Side-chain replacements in a nanobody modelled against a Denitrovibrio thioredoxin-like protein

The target was a thioredoxin-like fold domain-containing protein from Denitrovibrio: MLKIEVFYDGTEDNETPLKAEEIREKYGNKVDLYLLDISEETAPAVYGTINPPAVVLDGKQVYKLEGASSLAGIVKNAIF

The starting nanobody, numbered sequentially along the chain, was: QVQLQESGGGLVQAGDSLRLSCTTSGSIRRFFVMGWFRQAPGEEREFGASILITGRTDYADSVKGRFTISRDNAKNTVYLQMNSLKAEDTAVYYCAATRRVVVRSEDDYEYWGQGTQVTVSS

Predicted complex (target, then binder):
Amino acid sequence: MLKIEVFYDGTEDNETPLKAEEIREKYGNKVDLYLLDISEETAPAVYGTINPPAVVLDGKQVYKLEGASSLAGIVKNAIF
Amino acid sequence: QVQLQESGGGLVQAGDSLRLSCTTSGSIRRFFVMGWFRQAPGEEREFGASILITGRTDYADSVKGRFTISRDNAKNTVYLQMNSLKAEDTAVYYCAATRRVVVRSEDDYEYWGQGTQVTVSS
């Protein structure tokens, strides 16, 4: 199962957890999704500089969540 | 190194109330889900209640209406308020936490406390 890590800054972003909850409700066991608050823990150095909010797929591909890029869209594409 | 510490267990009478606390060594905002499990002697550990970082709660049918899970981010603590306690609530109660967004079983929880004993006498 594809591991999906969502990085956000909990000191300024109260929407990313809500979007993660929506994905939980929609996809259930079809996703292995983690939510990581970078104000509380350090992202792995191998990912380079993480500019939150961002998604890392399977520990390799880094996507910035901005503009038209959405968490739901990235997750949908990753599982189909 | 995440540490979860339960407290508030003890011996009470049927019908009494008791509040359990689970304090983390860091911020509870690290975890998408925190929850309480319990294990009676000779039984499998079972789900009691959970709370999401968003505030949404879930309860096992056996405790629904009697137990309330809540969180206090400022104190880095999750509580389990247990009302109308029954002898069958006697168990070791464990706090658990995870960054996983989707949790279906105890195997999905990354971090566990050591447990606190709750004994309800008739």

All structures and effects were computed predictions, with nothing measured in a laboratory.

1. S27R and V101I replaced binder Ser27 in CDR1, which touched target Glu40, and binder Val101 in CDR3, which lay against target Ala20, Arg24, Leu33 and Tyr34. Predicted binding improved, and this variant became the baseline. Arg27 formed a salt bridge with Glu40, while Ile101 kept the backbone hydrogen bonds to Arg24 and Leu33 and traded Tyr34 for target Ile23. Charge pairing, fuller hydrophobic packing or both may have helped.

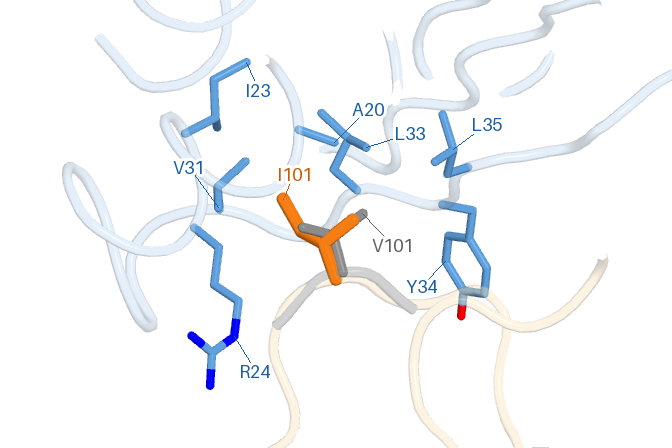
V101I, with the old side chain gray, the new one orange, and target residues including Ile23 and Leu33 blue. Dashes in these pictures mark polar contacts in a single prediction; some don't hold up in repeat predictions, and the text doesn't count them.

2. F32G and I101M replaced binder Phe32, which covered target Ala20, Glu21 and Leu35, and binder Ile101, which also met Ala20. The modelled interface became far weaker. Gly32 only grazed Leu35, and Met101 reached Glu21 and Leu35 but left target Ile23. Losing the aromatic ring probably cost packing that flexible methionine could not restore, although neither replacement was isolated.

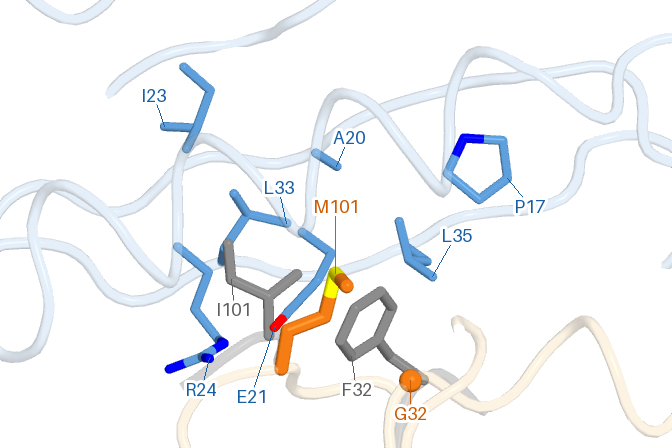
F32G and I101M near target Ala20, Glu21, Ile23 and Leu35.

3. R27S and V102T replaced binder Arg27, paired with target Glu40, and binder Val102, which rested on target Arg24 and Gly28. The result was much poorer predicted binding. No reliable pose emerged, so the removed charge and the added polar hydroxyl remained only candidate causes.

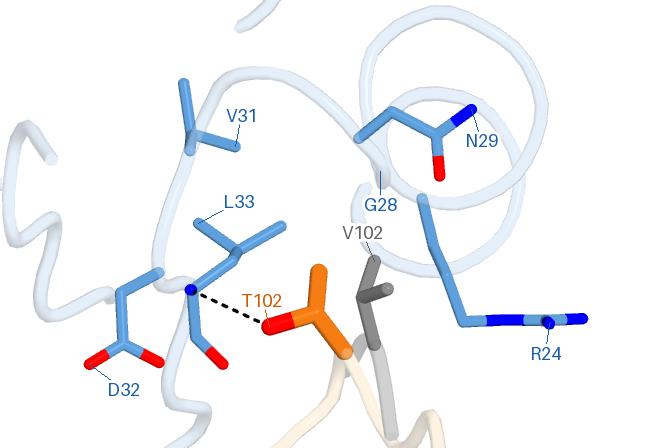
V102T near target Arg24, Gly28 and Asn29.

4. R27Y alone put an aromatic ring where binder Arg27 had formed its salt bridge with target Glu40. Predicted binding worsened sharply. Tyr27 still touched Glu40 but could not pair with its charge, suggesting that bulk was no substitute for a cation beside this acidic loop.

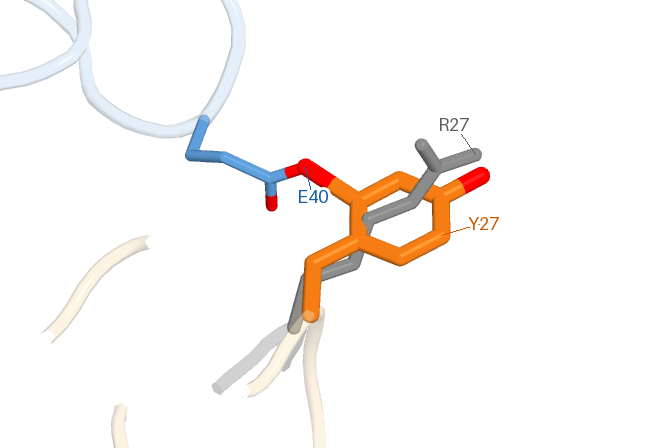
R27Y beside target Glu40.

5. R27S and R29K altered two binder arginines that shared target Glu40; Arg29 also paired with target Asp37 and hydrogen-bonded to target Ser39. The computed interface became much weaker. Ser27 kept simple contact with Glu40, while Lys29 merely brushed target Tyr8, Asp37 and Glu40. The loss of salt bridges at both positions was the likely cause.

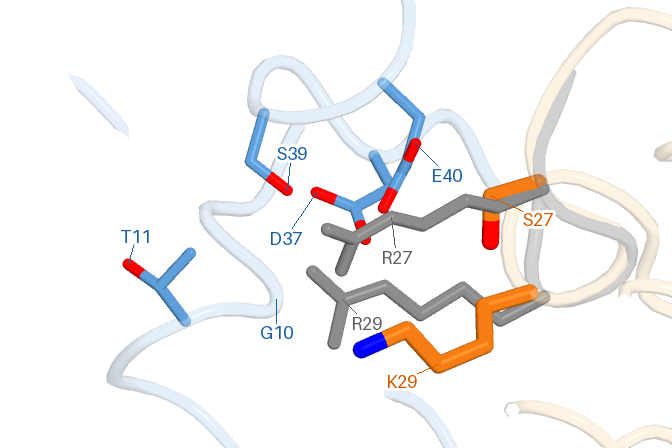
R27S and R29K near target Asp37, Ser39 and Glu40.

6. I101V and E110T changed two residues in the binder's CDR3: Ile101, which reached target Ile23, and Glu110, which leaned on target Tyr34. Overall, predicted binding was far poorer. Val101 fell short of Ile23, Thr110 made no lasting contact, and binder Arg30 lost its salt bridge with target Glu41. Any of these losses could have contributed.

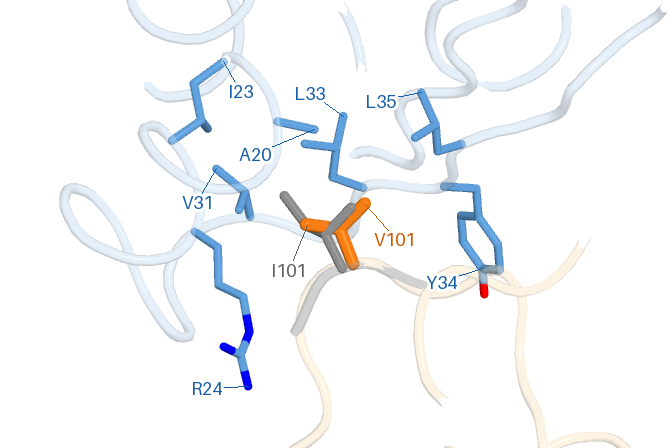
I101V near target Ile23, Leu33 and Tyr34.

7. T54N replaced binder Thr54 in CDR2, which touched and hydrogen-bonded to Glu21 on the target helix. Predicted binding worsened greatly. Asn54 kept both interactions, so the local contacts did not explain the result. Binder Arg29 lost its links to target Asp37, Ser39 and Glu40, but whether that mattered was unclear.

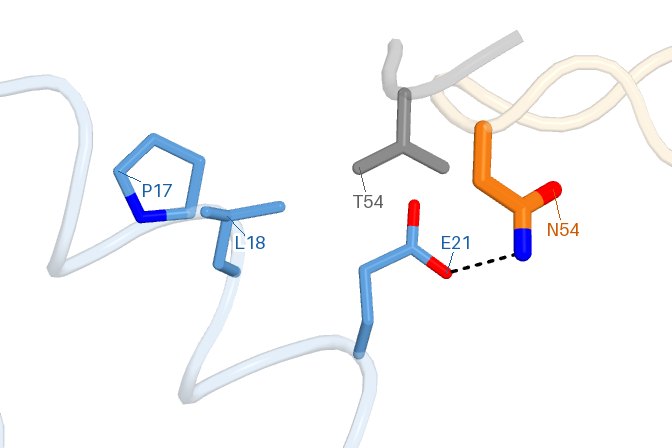
T54N near target Pro17, Leu18 and Glu21.

8. I101L and E110K moved the side-chain branch of binder Ile101, which sat between the target helix and Leu33, and reversed the charge of binder Glu110, next to target Tyr34. The modelled interface became far weaker. The nanobody could not be placed with confidence, leaving the effects of shape and charge unresolved.

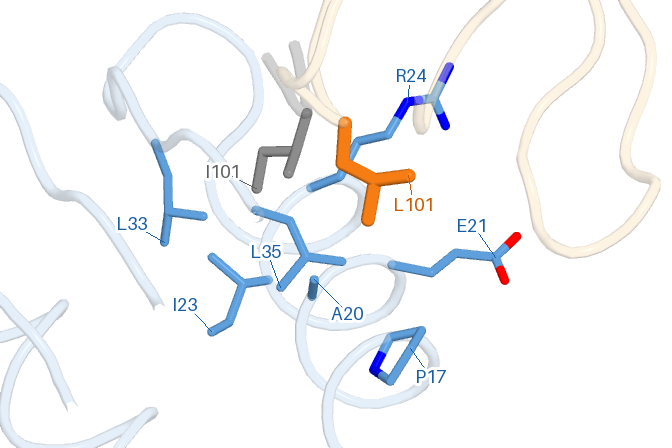
I101L, laid onto the baseline pose, near target Ala20, Ile23, Arg24 and Leu33.

9. E110D shortened binder Glu110, which contacted target Tyr34, by one methylene group while keeping its charge. The outcome was much poorer predicted binding. There was no dependable pose to inspect, but negative charge alone appeared insufficient. Glutamate's length may have been needed to reach Tyr34 or to support the shape of CDR3.

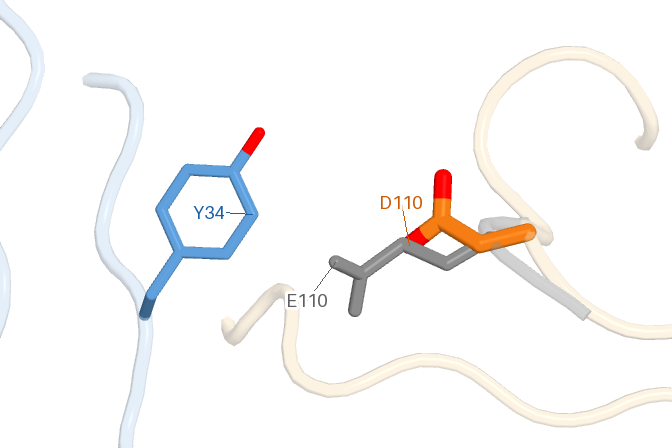
E110D beside target Tyr34.

10. R29Y and E110P replaced binder Arg29, which engaged target Asp37, Ser39 and Glu40, and binder Glu110, which lay against target Tyr34. Predicted binding worsened steeply. The model gave no trustworthy arrangement of the chains. Tyrosine removed a positive charge and proline may have distorted the CDR3 backbone, but their effects could not be separated.

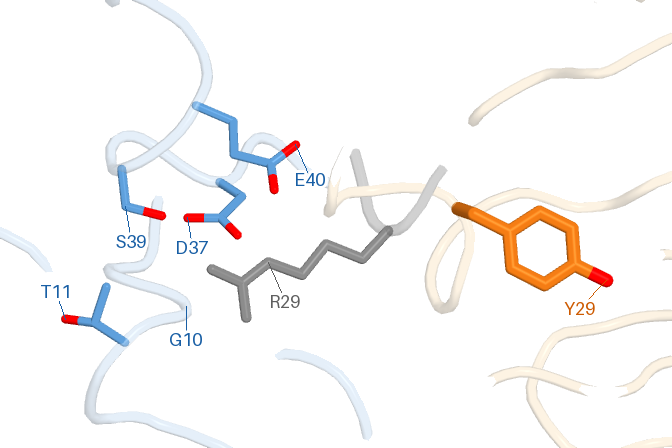
R29Y near target Asp37, Ser39 and Glu40.

11. R29K and I101V were conservative replacements of binder Arg29, which spanned target Asp37 to Glu40, and binder Ile101, which touched target Ile23. The computed interface became weaker. Lys29 kept a salt bridge only with Glu40, Val101 lost Ile23, and binder Glu110 left target Tyr34. The decline was smaller than in variants 5 and 6, suggesting that R27S and E110T had added to the losses there.

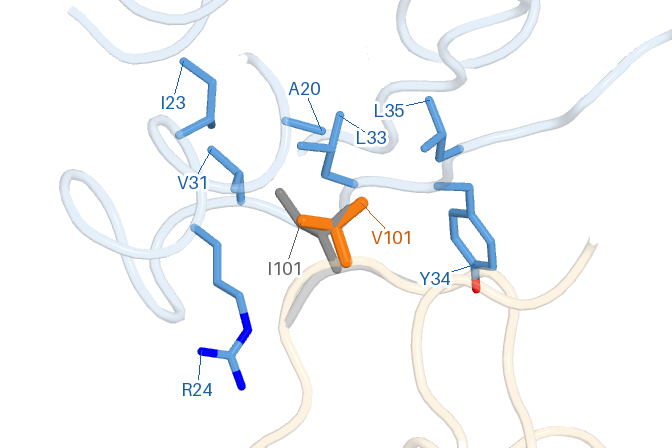
I101V among target Ala20, Ile23, Arg24 and Leu33.

12. F32R and I101V replaced binder Phe32, which lay over target Ala20, Glu21 and Leu35, and binder Ile101, which contacted the same helix and strand. The result was far poorer predicted binding. No credible pose was obtained. Burying a charge on this largely nonpolar patch was plausibly costly, although the smaller valine could also have contributed.

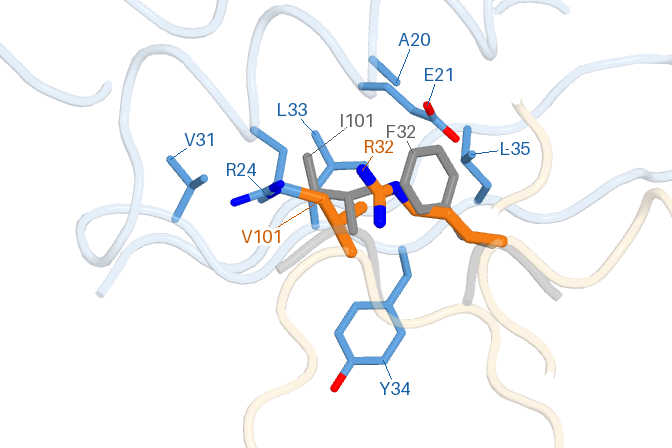
F32R and I101V near target Ala20, Glu21, Arg24 and Leu35.

13. T54I and R104K replaced binder Thr54, hydrogen-bonded to target Glu21, and binder Arg104 in CDR3, which touched target Asn29. Predicted binding improved, and both replacements entered the baseline. Ile54 stayed against Glu21 without the hydrogen bond, while Lys104 kept Asn29 and binder Val102 joined it there. Binder Arg27 gained hydrogen bonds to target Ser39 and Glu40 as binder Arg29 lost the same links as in variant 7, so those links appeared dispensable. Position 54 may have suited a beta-branched side chain, which threonine and isoleucine have and asparagine lacks, but neither replacement could be credited alone.

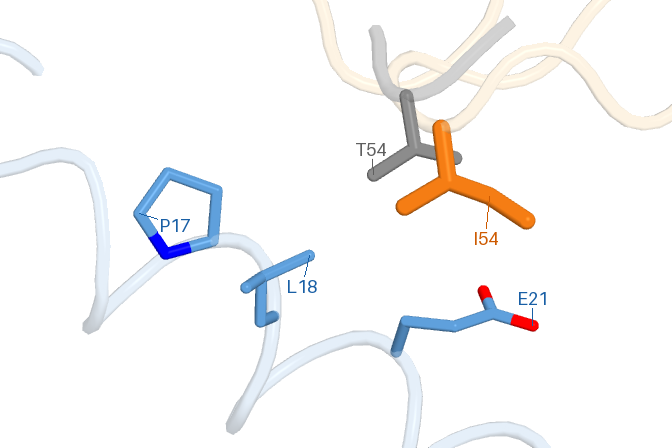
T54I near target Pro17, Leu18 and Glu21.

14. R30K replaced binder Arg30 in CDR1, which rested on target Glu40 and formed a salt bridge with target Glu41. The modelled interface became much weaker. Lys30 paired with Glu40 instead, and binder Val102 and Lys104 both lost target Asn29. Arginine's longer reach and broad guanidinium group were probably needed to hold Glu41.

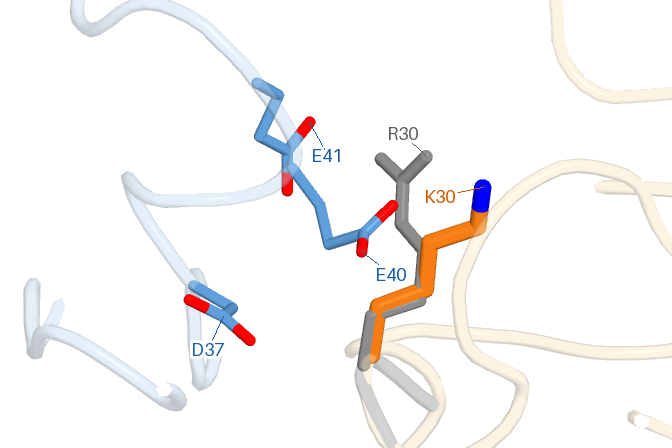
R30K near target Asp37, Glu40 and Glu41.

15. R30E and I101F reversed the charge of binder Arg30, the partner of target Glu41, and enlarged binder Ile101, which fitted against target Ile23, Arg24 and Leu33. Overall, predicted binding was far poorer. The pose was too uncertain to assign contacts. Repulsion from the acidic loop and crowding by the phenyl ring were both plausible.

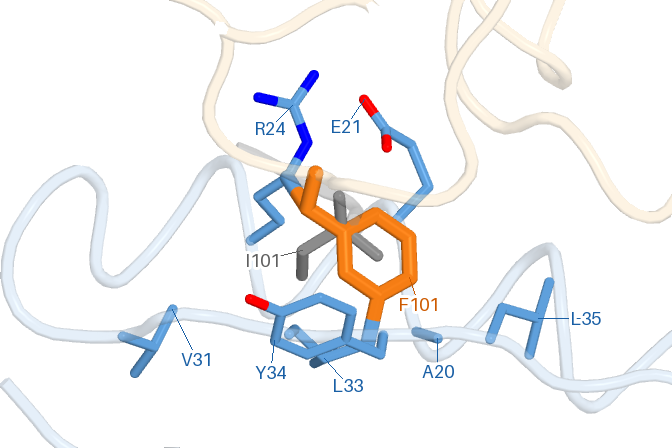
I101F near target Ala20, Arg24, Leu33 and Leu35.

16. R27Q and F32L replaced binder Arg27, which now engaged target Asp37, Ser39 and Glu40, and binder Phe32, seated on target Ala20, Glu21 and Leu35. Predicted binding worsened greatly. No reliable complex was found. Glutamine cannot form salt bridges and leucine offers less packing surface than phenylalanine, so either might have been responsible.

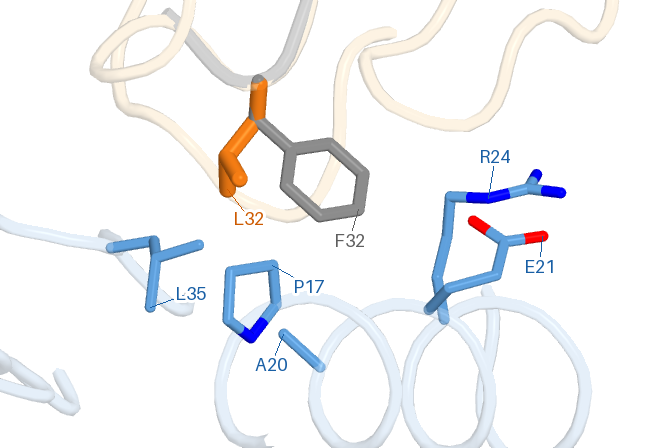
F32L, laid onto the baseline pose, near target Ala20, Glu21 and Leu35.

17. R99H replaced binder Arg99 in CDR3, which touched target Leu36, paired with target Glu41 and made a backbone hydrogen bond to target Leu35. The computed interface became stronger, and the replacement was kept. His99 retained the backbone bond and nestled against target Tyr34, Leu36 and Glu41, while binder Arg30 gained a salt bridge and a hydrogen bond with target Glu40. The compact ring may have fitted the strand better and eased crowding among positive charges, outweighing its lost salt bridge.

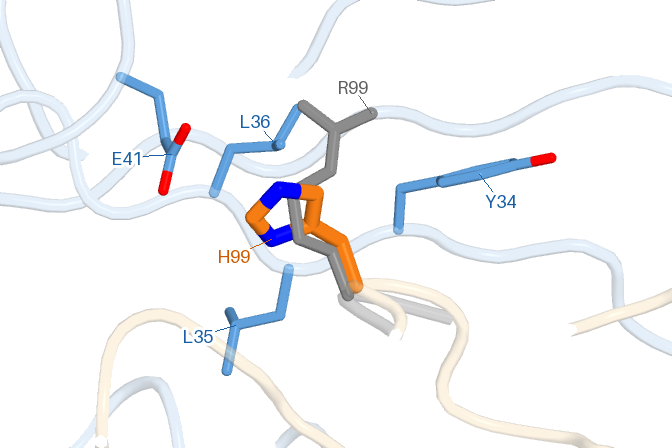
R99H near target Tyr34, Leu35, Leu36 and Glu41.

The best design, variant 17, carried S27R, T54I, R99H, V101I and R104K. Its interface was modelled with confidence, and its predicted binding was far better than that of the starting nanobody.

Its sequence was: QVQLQESGGGLVQAGDSLRLSCTTSGRIRRFFVMGWFRQAPGEEREFGASILIIGRTDYADSVKGRFTISRDNAKNTVYLQMNSLKAEDTAVYYCAATHRIVVKSEDDYEYWGQGTQVTVSS

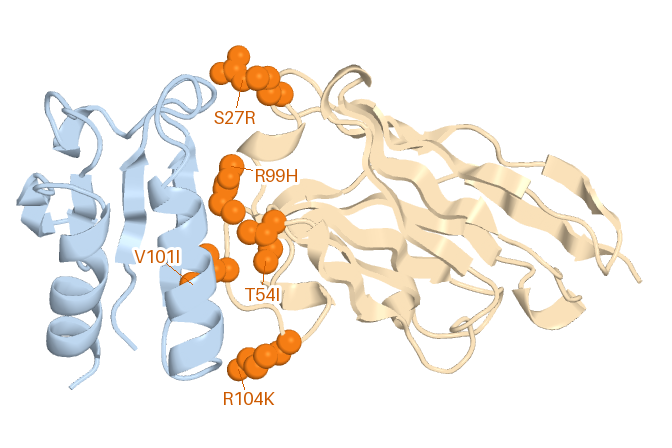
The whole final complex, with the target pale blue, the binder pale orange and side chains differing from the start as orange spheres.

At the target's acidic loop around Glu40 and Glu41, the predictions favored arginine at binder positions 27 and 30. Between the target helix and its neighboring strand, they favored hydrophobic packing by the binder's aromatic Phe32 and branched Ile101, with Ile54 and Val102 alongside. Along that strand, binder His99 and Ile101 made backbone hydrogen bonds to target Leu35 and Leu33, and a full-length glutamate at binder position 110 met target Tyr34. Binder Arg100, which was never varied, paired with target Asp32.

The predictions argued against tyrosine at binder position 27, lysine at 30, asparagine at 54 and aspartate at 110, each tested alone, so preserving size, charge or polarity was not enough. Less directly, paired replacements argued against removing the ring at 32 or exchanging isoleucine at 101 for a smaller, larger or differently shaped side chain.